The target is superoxide dismutase [Cu-Zn] from Eubacteriales.

Target sequence: MSDHPGRIPRVLLEGQPAARALVKGDGSHPELRGEVLFYPYQEGSLLLVRAAGFPADGFYGFHIHELGDCCTGGDIPFYCAGGHYNPQGREHPDHAGDLPVLLASGGRAYTILYTGRFRPWEVLDRSVVFHDHPDDYRSQPAGDSGGRIACGPIEAV

Starting minibinder sequence: RIFTEEEMKKKLKELKKEGYDFDEDDVKILIPEDWAQILFQDKKTKRLYAYVYIPNGKVYSNSTNR

Predicted starting complex, target first:
């Protein structure tokens, strides 16, 4: 039995990404870094995530945030990224920026996923954020929870 | 929704037939409008697995070799 290309969408083998985010961990996660590539696919986007430096095996939140600024506000990692990208006002887990969780094992994550909620150019100048905990976006000051552990602005490729 | 609970239960059976060791009650299944995800831990190996299902196929998000 072979692993074969039929399980990898052809766009990842033959196409070009339209957007990319280089994601870097906060001060508490100095080794955490990743790359998220966004490919036009069907009516939305196919994403390829490759990341390393996760502190433990497990599942990590993965979202697009509304602002492409990863600055930290005081003690709140990546405060400047704002809340989850949700231009259509949908309910969780169907916010436009809500994505499948990442699986980290041996410090690494590899994820290929699809969302029909946005084409890659729609999220330019937004950000990718990896989370340690469930979302408490833009709610009260303490509700950031430190659950944001990595961030990267989304740029055209 | 593009995927149904019935379809995802069938996919769980396929995973069991591939030899993964998990309790179905411990598997997390997410079914948003345009994809589905199955999350589990293999009880023998302790490896974590995530399978993402998309229109016209599936893609892996699983443990990698180190």
């Amino acid at each position: 039995m072979s692993d074969h290309p039929g399980r990898i969408p052809r766009v990842l083998l033959e196409g070009q990404p339209a957007a990319r985010a280089l994601v870097k961990g906060d001060g508490s996660h100095p080794e955490l870094r990743g790359e998220v590539l966004f490919y036009p696919y069907q009516e939305g986007s196919l994403l390829l995530v490759r990341a390393a430096g996760f502190p433990a095996d497990g599942f990590y939140g993965f979202h697009i945030h509304e602002l492409g600024d990863c600055c930290t506000g005081g003690d709140i990692p990546f405060y400047c990224a704002g809340g989850h990208y949700n231009p259509q006002g949908r309910e969780h887990p169907d916010h436009a920026g809500d994505l499948p969780v990442l699986l980290a094992s041996g410090g690494r994550a590899y994820t290929i996923l699809y969302t029909g909620r946005f084409r890659p150019w729609e999220v330019l100048d937004r950000s990718v954020v990896f989370h340690d905990h469930p979302d408490d976006y833009r709610s009260q000051p303490a509700g950031d929870s430190g659950g944001r552990i990595a961030c990267g602005p989304i740029e055209a490729v | 929704r593009i995927f149904t609970e019935e379809e995802m239960k069938k996919k769980l059976k396929e995973l069991k037939k591939e030899g993964y060791d998990f309790d179905e009650d411990d598997v997390k299944i997410l079914i948003p409008e345009d994809w589905a995800q199955i999350l589990f831990q293999d009880k023998k190996t302790k490896r974590l697995y995530a399978y993402v299902y998309i229109p016209n196929g599936k893609v892996y998000s699983n443990s990698t070799n180190r």

All structures and binding changes here are computed, not measured, and reflect how a structure prediction model rates each variant's interface.

## Mutant 1: position 61

The binder's Ser61, on strand 4, grazes target Tyr110. What happens on changing serine 61 to glutamate?

Prediction: Binding is expected to stay about the same, so the starting design remains the reference. Glutamate only brushes target Thr111, which suggests a peripheral position.

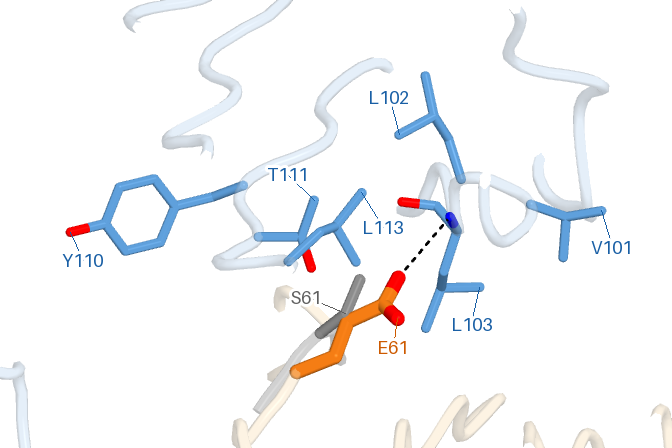
Serine 61 to glutamate near target Tyr110 and Thr111, with the old side chain gray, the new one orange and target residues blue. Here and below, any dashes link polar atoms that lie close in one sampled model; the text goes by what most predictions agree on, which may be fewer bonds.

## Mutant 2: positions 1 and 50

The binder's Arg1 forms a loop salt bridge with target Asp94, and its Ala50, on strand 3, rests against target Leu103. What if we change arginine 1 to aspartate and alanine 50 to methionine?

Prediction: The mutant is predicted to bind much like the reference, which stays. Its pose is too uncertain to interpret either change.

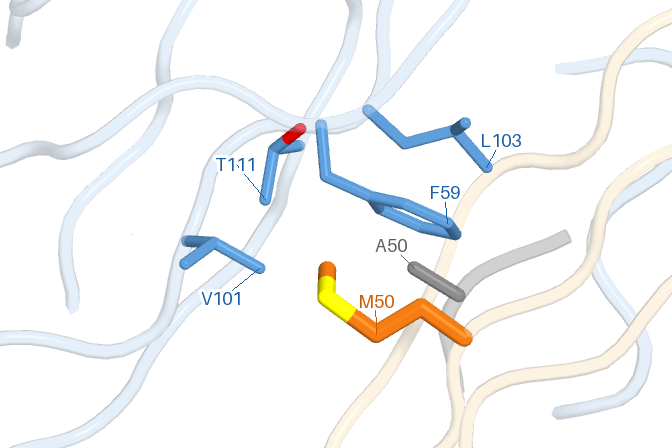
Alanine 50 to methionine near target Phe59, Val101 and Leu103.

## Mutant 3: positions 52 and 60

Binder Val52, on strand 3, contacts target Pro100 and Leu113, while binder Tyr60, on strand 4, skims target Arg7 and Ile112. How do valine 52 to leucine and tyrosine 60 to phenylalanine fare together?

Prediction: The pair is predicted to boost binding greatly, and this mutant becomes the reference. Leucine keeps valine's partners, while phenylalanine settles against target Pro9, Leu46 and Ile112. Shedding the hydroxyl plausibly suits that nonpolar patch, though this comparison cannot divide the credit.

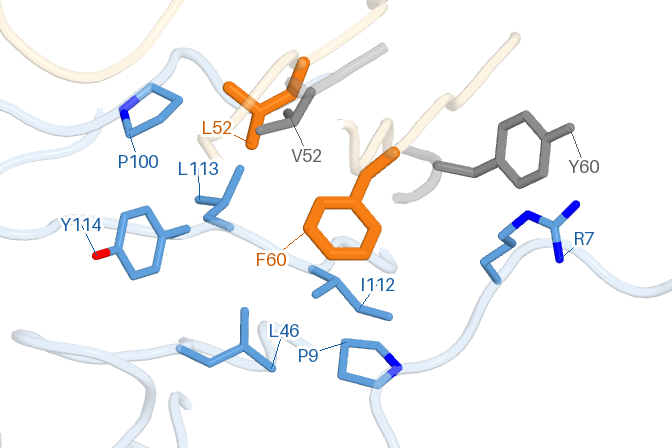
Valine 52 to leucine and tyrosine 60 to phenylalanine, with target Pro9, Leu46, Pro100, Ile112 and Leu113.

## Mutant 4: position 62

On binder strand 4, Asn62 lies against target Leu103. What does asparagine 62 to arginine do?

Prediction: Modelled binding hardly moves, and the reference holds. Arginine makes a salt bridge with target Asp3, but the binder shifts and its Phe60 leaves target Pro9. Gains and losses may cancel.

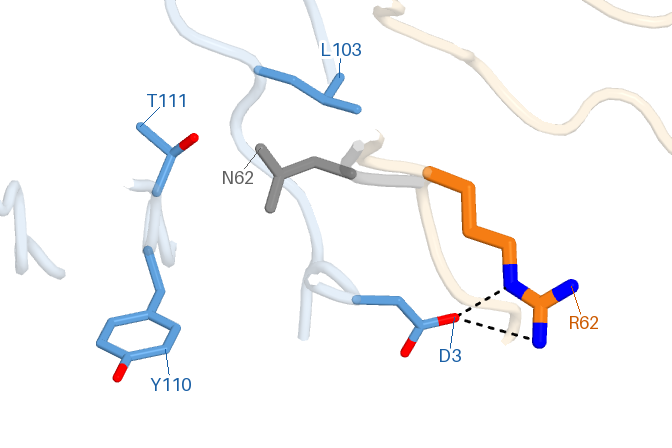
Asparagine 62 to arginine near target Asp3 and Leu103.

## Mutant 5: position 58

Binder Lys58, also on strand 4, just reaches target Tyr41. What follows from reversing its charge, lysine 58 to glutamate?

Prediction: This mutant is predicted to bind more tightly and is the new reference. Glutamate forms a salt bridge with target Arg7 and, along with binder Asn56, hydrogen bonds to target Tyr41. A negative charge probably suits the nearby arginine.

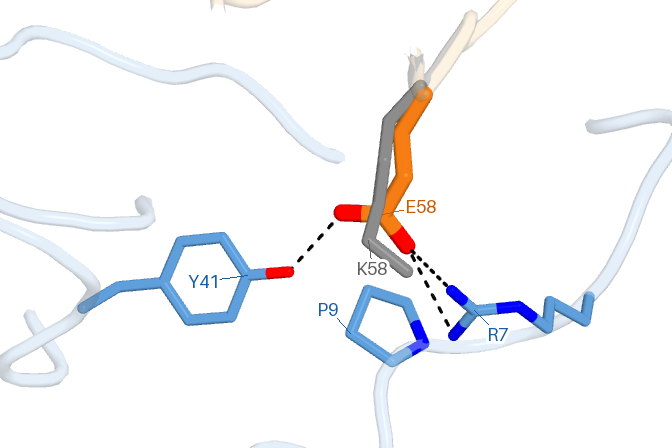
Lysine 58 to glutamate beside target Arg7 and Tyr41.

## Mutant 6: position 52

Binder Leu52 sits against target Pro100 and Leu113. How does leucine 52 to tyrosine compare?

Prediction: It is predicted to bind worse, so leucine stays. Tyrosine keeps both partners and hydrogen bonds to the backbone of target Tyr114, but binder Asp34 loses its bonds to the backbone of target Gly116 and Arg117. The larger ring may unsettle that neighboring contact.

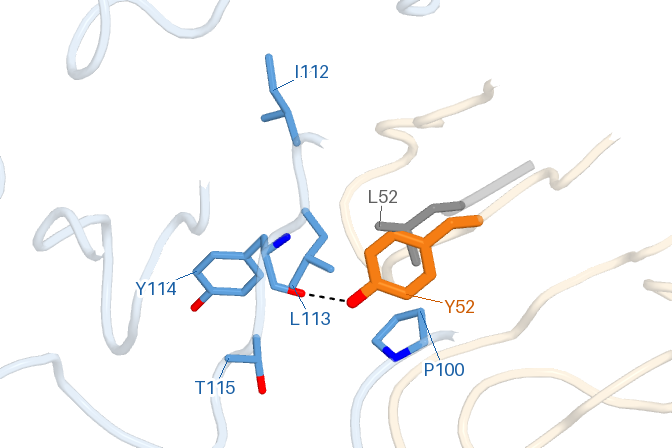
Leucine 52 to tyrosine among target Pro100, Leu113 and Tyr114.

## Mutant 7: positions 50 and 58

Binder Ala50 touches target Leu103, and binder Glu58 engages target Arg7 and Tyr41. What should we expect from alanine 50 to valine with glutamate 58 to lysine?

Prediction: Together they are predicted to diminish binding sharply, and neither is kept. Valine still meets target Leu103, but lysine only brushes target Tyr41 and Gln42. Losing glutamate's polar contacts likely explains some of the drop; valine's share is unknown.

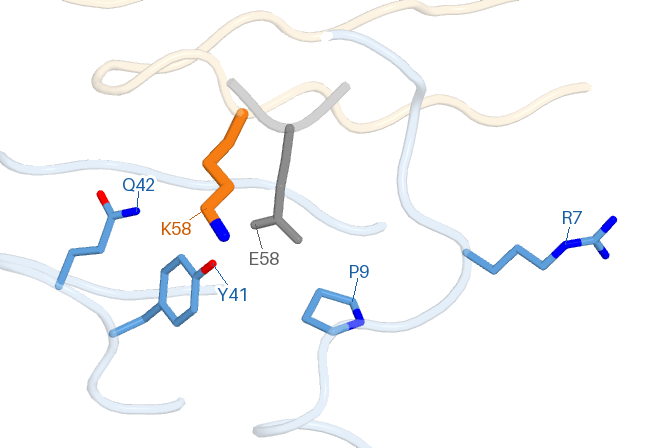
Glutamate 58 to lysine near target Arg7, Tyr41 and Gln42.

## Mutant 8: position 39

From binder strand 2, Leu39 leans on target Phe59 and Val101. Does leucine 39 to tyrosine make a difference?

Prediction: Computed binding is essentially level, and leucine is retained. The ring also reaches target Pro134, but binder Gln37 and Ala50 lose some packing, perhaps offsetting the gain.

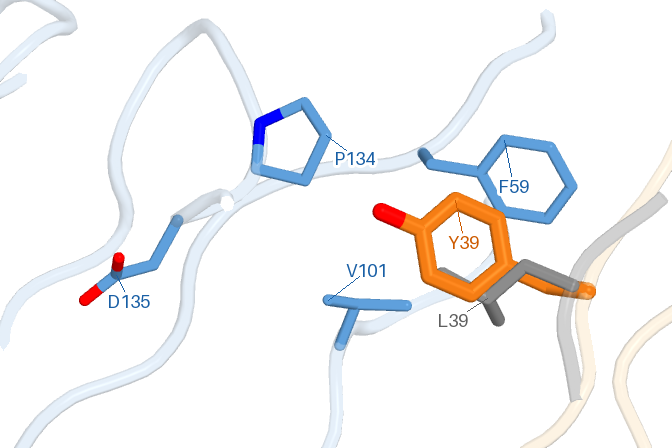
Leucine 39 to tyrosine with target Phe59, Val101 and Pro134.

## Mutant 9: position 58

Binder Glu58 pairs with target Arg7 and hydrogen bonds to target Tyr41. What about glutamate 58 to alanine?

Prediction: The mutant is predicted to bind more weakly, so glutamate remains. Alanine finds no lasting partner, and binder Asn56 lets go of target Tyr41. Glutamate's benefit therefore seems to go beyond removing lysine's positive charge.

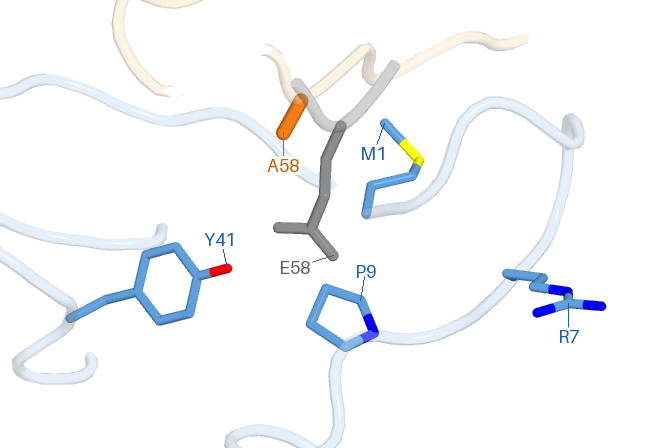
Glutamate 58 to alanine near target Arg7 and Tyr41.

## Mutant 10: position 65

In the binder's terminal loop, Asn65 hydrogen bonds through its backbone to target Ser105. What comes of asparagine 65 to histidine?

Prediction: No real change in binding is predicted, and the reference stands. The bond survives, presumably because it does not use the side chain.

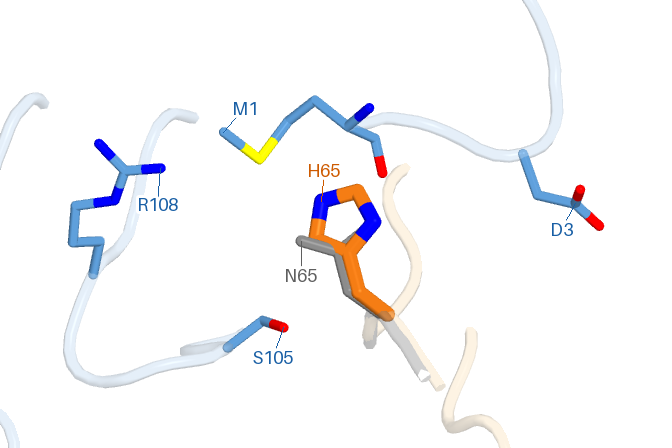
Asparagine 65 to histidine near target Asp3 and Ser105.

## Mutant 11: position 62

In the current reference, binder Asn62 hydrogen bonds to target Thr111. Where does asparagine 62 to tyrosine lead?

Prediction: This mutant is predicted to bind far worse and is set aside. Tyrosine contacts target Leu103, Thr111 and Ile112 and bonds to the last one's backbone, while binder Asp34 and Gln37 lose some packing. These contacts do not readily explain so large a drop.

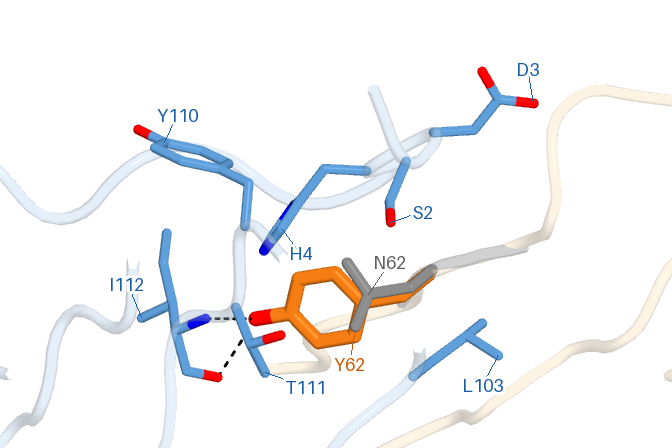
Asparagine 62 to tyrosine among target Leu103, Thr111 and Ile112.

## Mutant 12: position 33

Glu33, in a binder loop, forms salt bridges with target Arg90 and Arg117. How does glutamate 33 to asparagine fare?

Prediction: The change is predicted to diminish binding and is dropped. Asparagine manages only a hydrogen bond to target Arg117, and binder Arg1 loses its bridge to target Asp94. A shorter, neutral side chain probably serves these arginines less well.

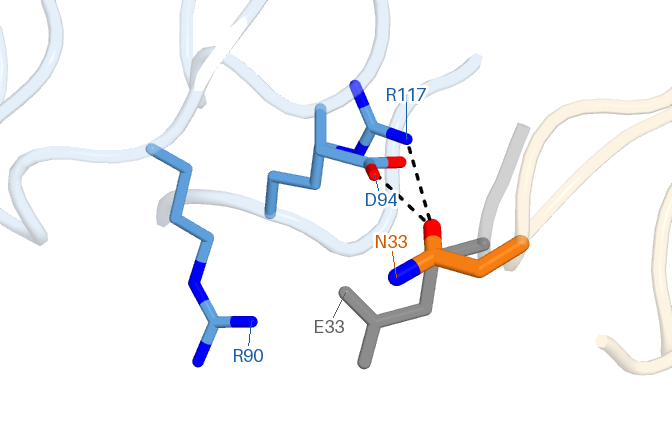
Glutamate 33 to asparagine with target Arg90, Asp94 and Arg117.

## Mutant 13: position 60

Binder Phe60 lies against target Pro9, Leu46 and Ile112. What is the effect of phenylalanine 60 to threonine?

Prediction: The mutant is predicted to bind much more weakly, so phenylalanine stays. The pose shifts, leaving threonine in glancing contact with target Asp3 and His4. It is likely too small and polar to cover the hydrophobic patch.

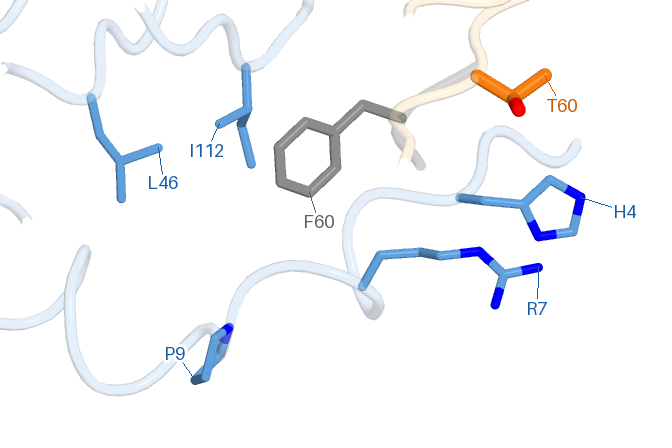
Phenylalanine 60 to threonine near target Pro9, Leu46 and Ile112.

## Mutant 14: position 28

On binder strand 1, Lys28 skims target Asp135 and Asp136. What would you expect of lysine 28 to asparagine?

Prediction: It is predicted to bind better and becomes the reference. Asparagine merely grazes target Asp135, so the contacts leave the gain unexplained.

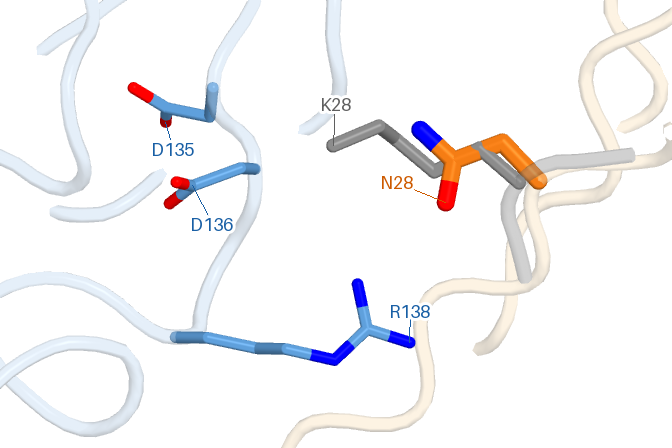
Lysine 28 to asparagine near target Asp135, Asp136 and Arg138.

## Mutant 15: position 34

The binder's loop residue Asp34 nestles against target Gly116 and Arg117, hydrogen bonding to their backbone. What happens with aspartate 34 to glutamine?

Prediction: Glutamine is predicted to diminish binding greatly, and aspartate is kept. The same contacts persist, offering no explanation, though aspartate's charge or shorter reach may matter beside target Arg117.

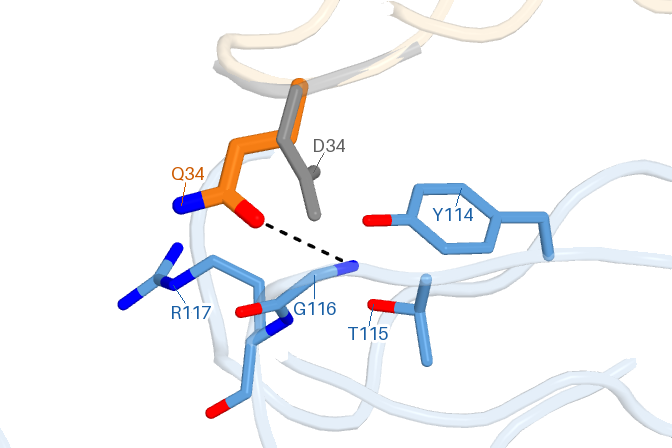
Aspartate 34 to glutamine beside target Gly116 and Arg117.

## Mutant 16: positions 35 and 65

In the same binder loop, Trp35 covers target Leu99, Pro100 and Tyr137, while elsewhere binder Asn65 makes its backbone bond to target Ser105. What of tryptophan 35 to phenylalanine with asparagine 65 to methionine?

Prediction: The double mutant is predicted to bind far worse, leaving the reference unchanged. Methionine keeps the backbone bond, but phenylalanine misses target Leu99, and the contacts of binder Glu33 and Asp34 rearrange. The smaller ring may loosen this loop, although neither change is tested alone.

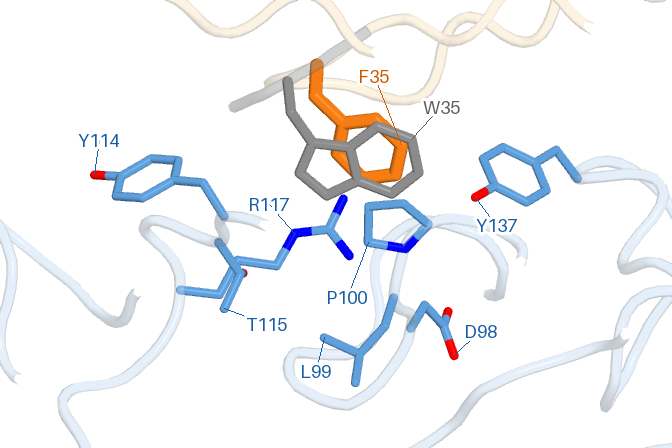
Tryptophan 35 to phenylalanine with target Leu99, Pro100 and Tyr137.

## Mutant 17: position 65

Binder Asn65 still holds target Ser105 through its backbone. How does asparagine 65 to tyrosine turn out?

Prediction: With tyrosine, the design is predicted to bind far more weakly, so asparagine remains. The backbone bond gives way to faint contacts with target Asp3, Asp57 and Ser105, and binder Thr64 leaves target Leu103. Histidine and methionine both preserve that bond, so tyrosine's bulk may displace the loop.

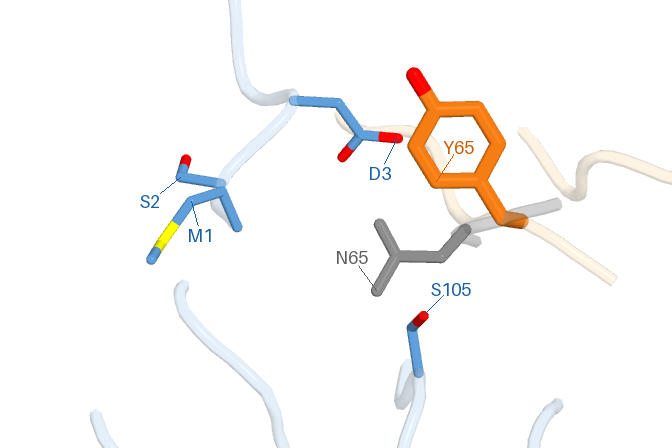
Asparagine 65 to tyrosine near target Asp3 and Ser105.

## What the target wants

The best design carries lysine 28 to asparagine, valine 52 to leucine, lysine 58 to glutamate and tyrosine 60 to phenylalanine, and is predicted to bind far better than the start.

Final sequence: RIFTEEEMKKKLKELKKEGYDFDEDDVNILIPEDWAQILFQDKKTKRLYAYLYIPNGEVFSNSTNR

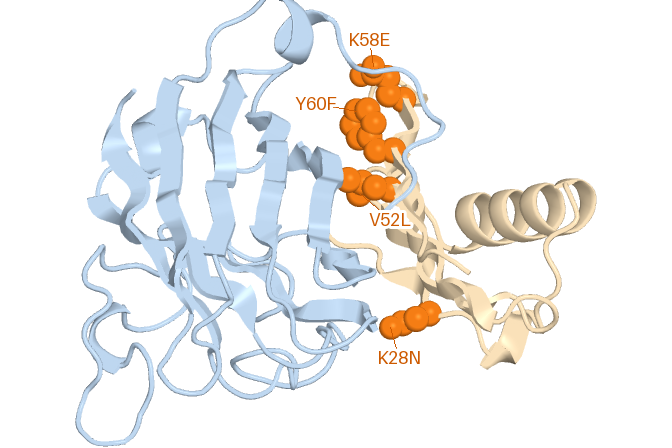
The final complex, with the target pale blue, the binder pale orange and side chains that differ from the start as orange spheres.

The predictions favor a largely nonpolar binder sheet, with phenylalanine at 60 for target Pro9, Leu46 and Ile112, and leucine rather than tyrosine at 52 for target Pro100 and Leu113. Binder Leu39, Leu48 and Ala50 cover target Phe59, Val101 and Leu103. The loop's Trp35 extends this packing and is probably worth keeping.

They also favor acidic binder residues near the target's arginines: Glu33 by Arg90 and Arg117, Asp34 against the backbone of Gly116 and Arg117, and Glu58 near Arg7, although in the final model Glu58 retains only its hydrogen bond to target Tyr41. Asparagine is preferred to lysine at binder position 28, for unclear reasons.

The predictions argue against neutralizing those acids, putting a small polar residue at binder position 60, or placing tyrosine at 52, 62 or 65, even where it adds contacts.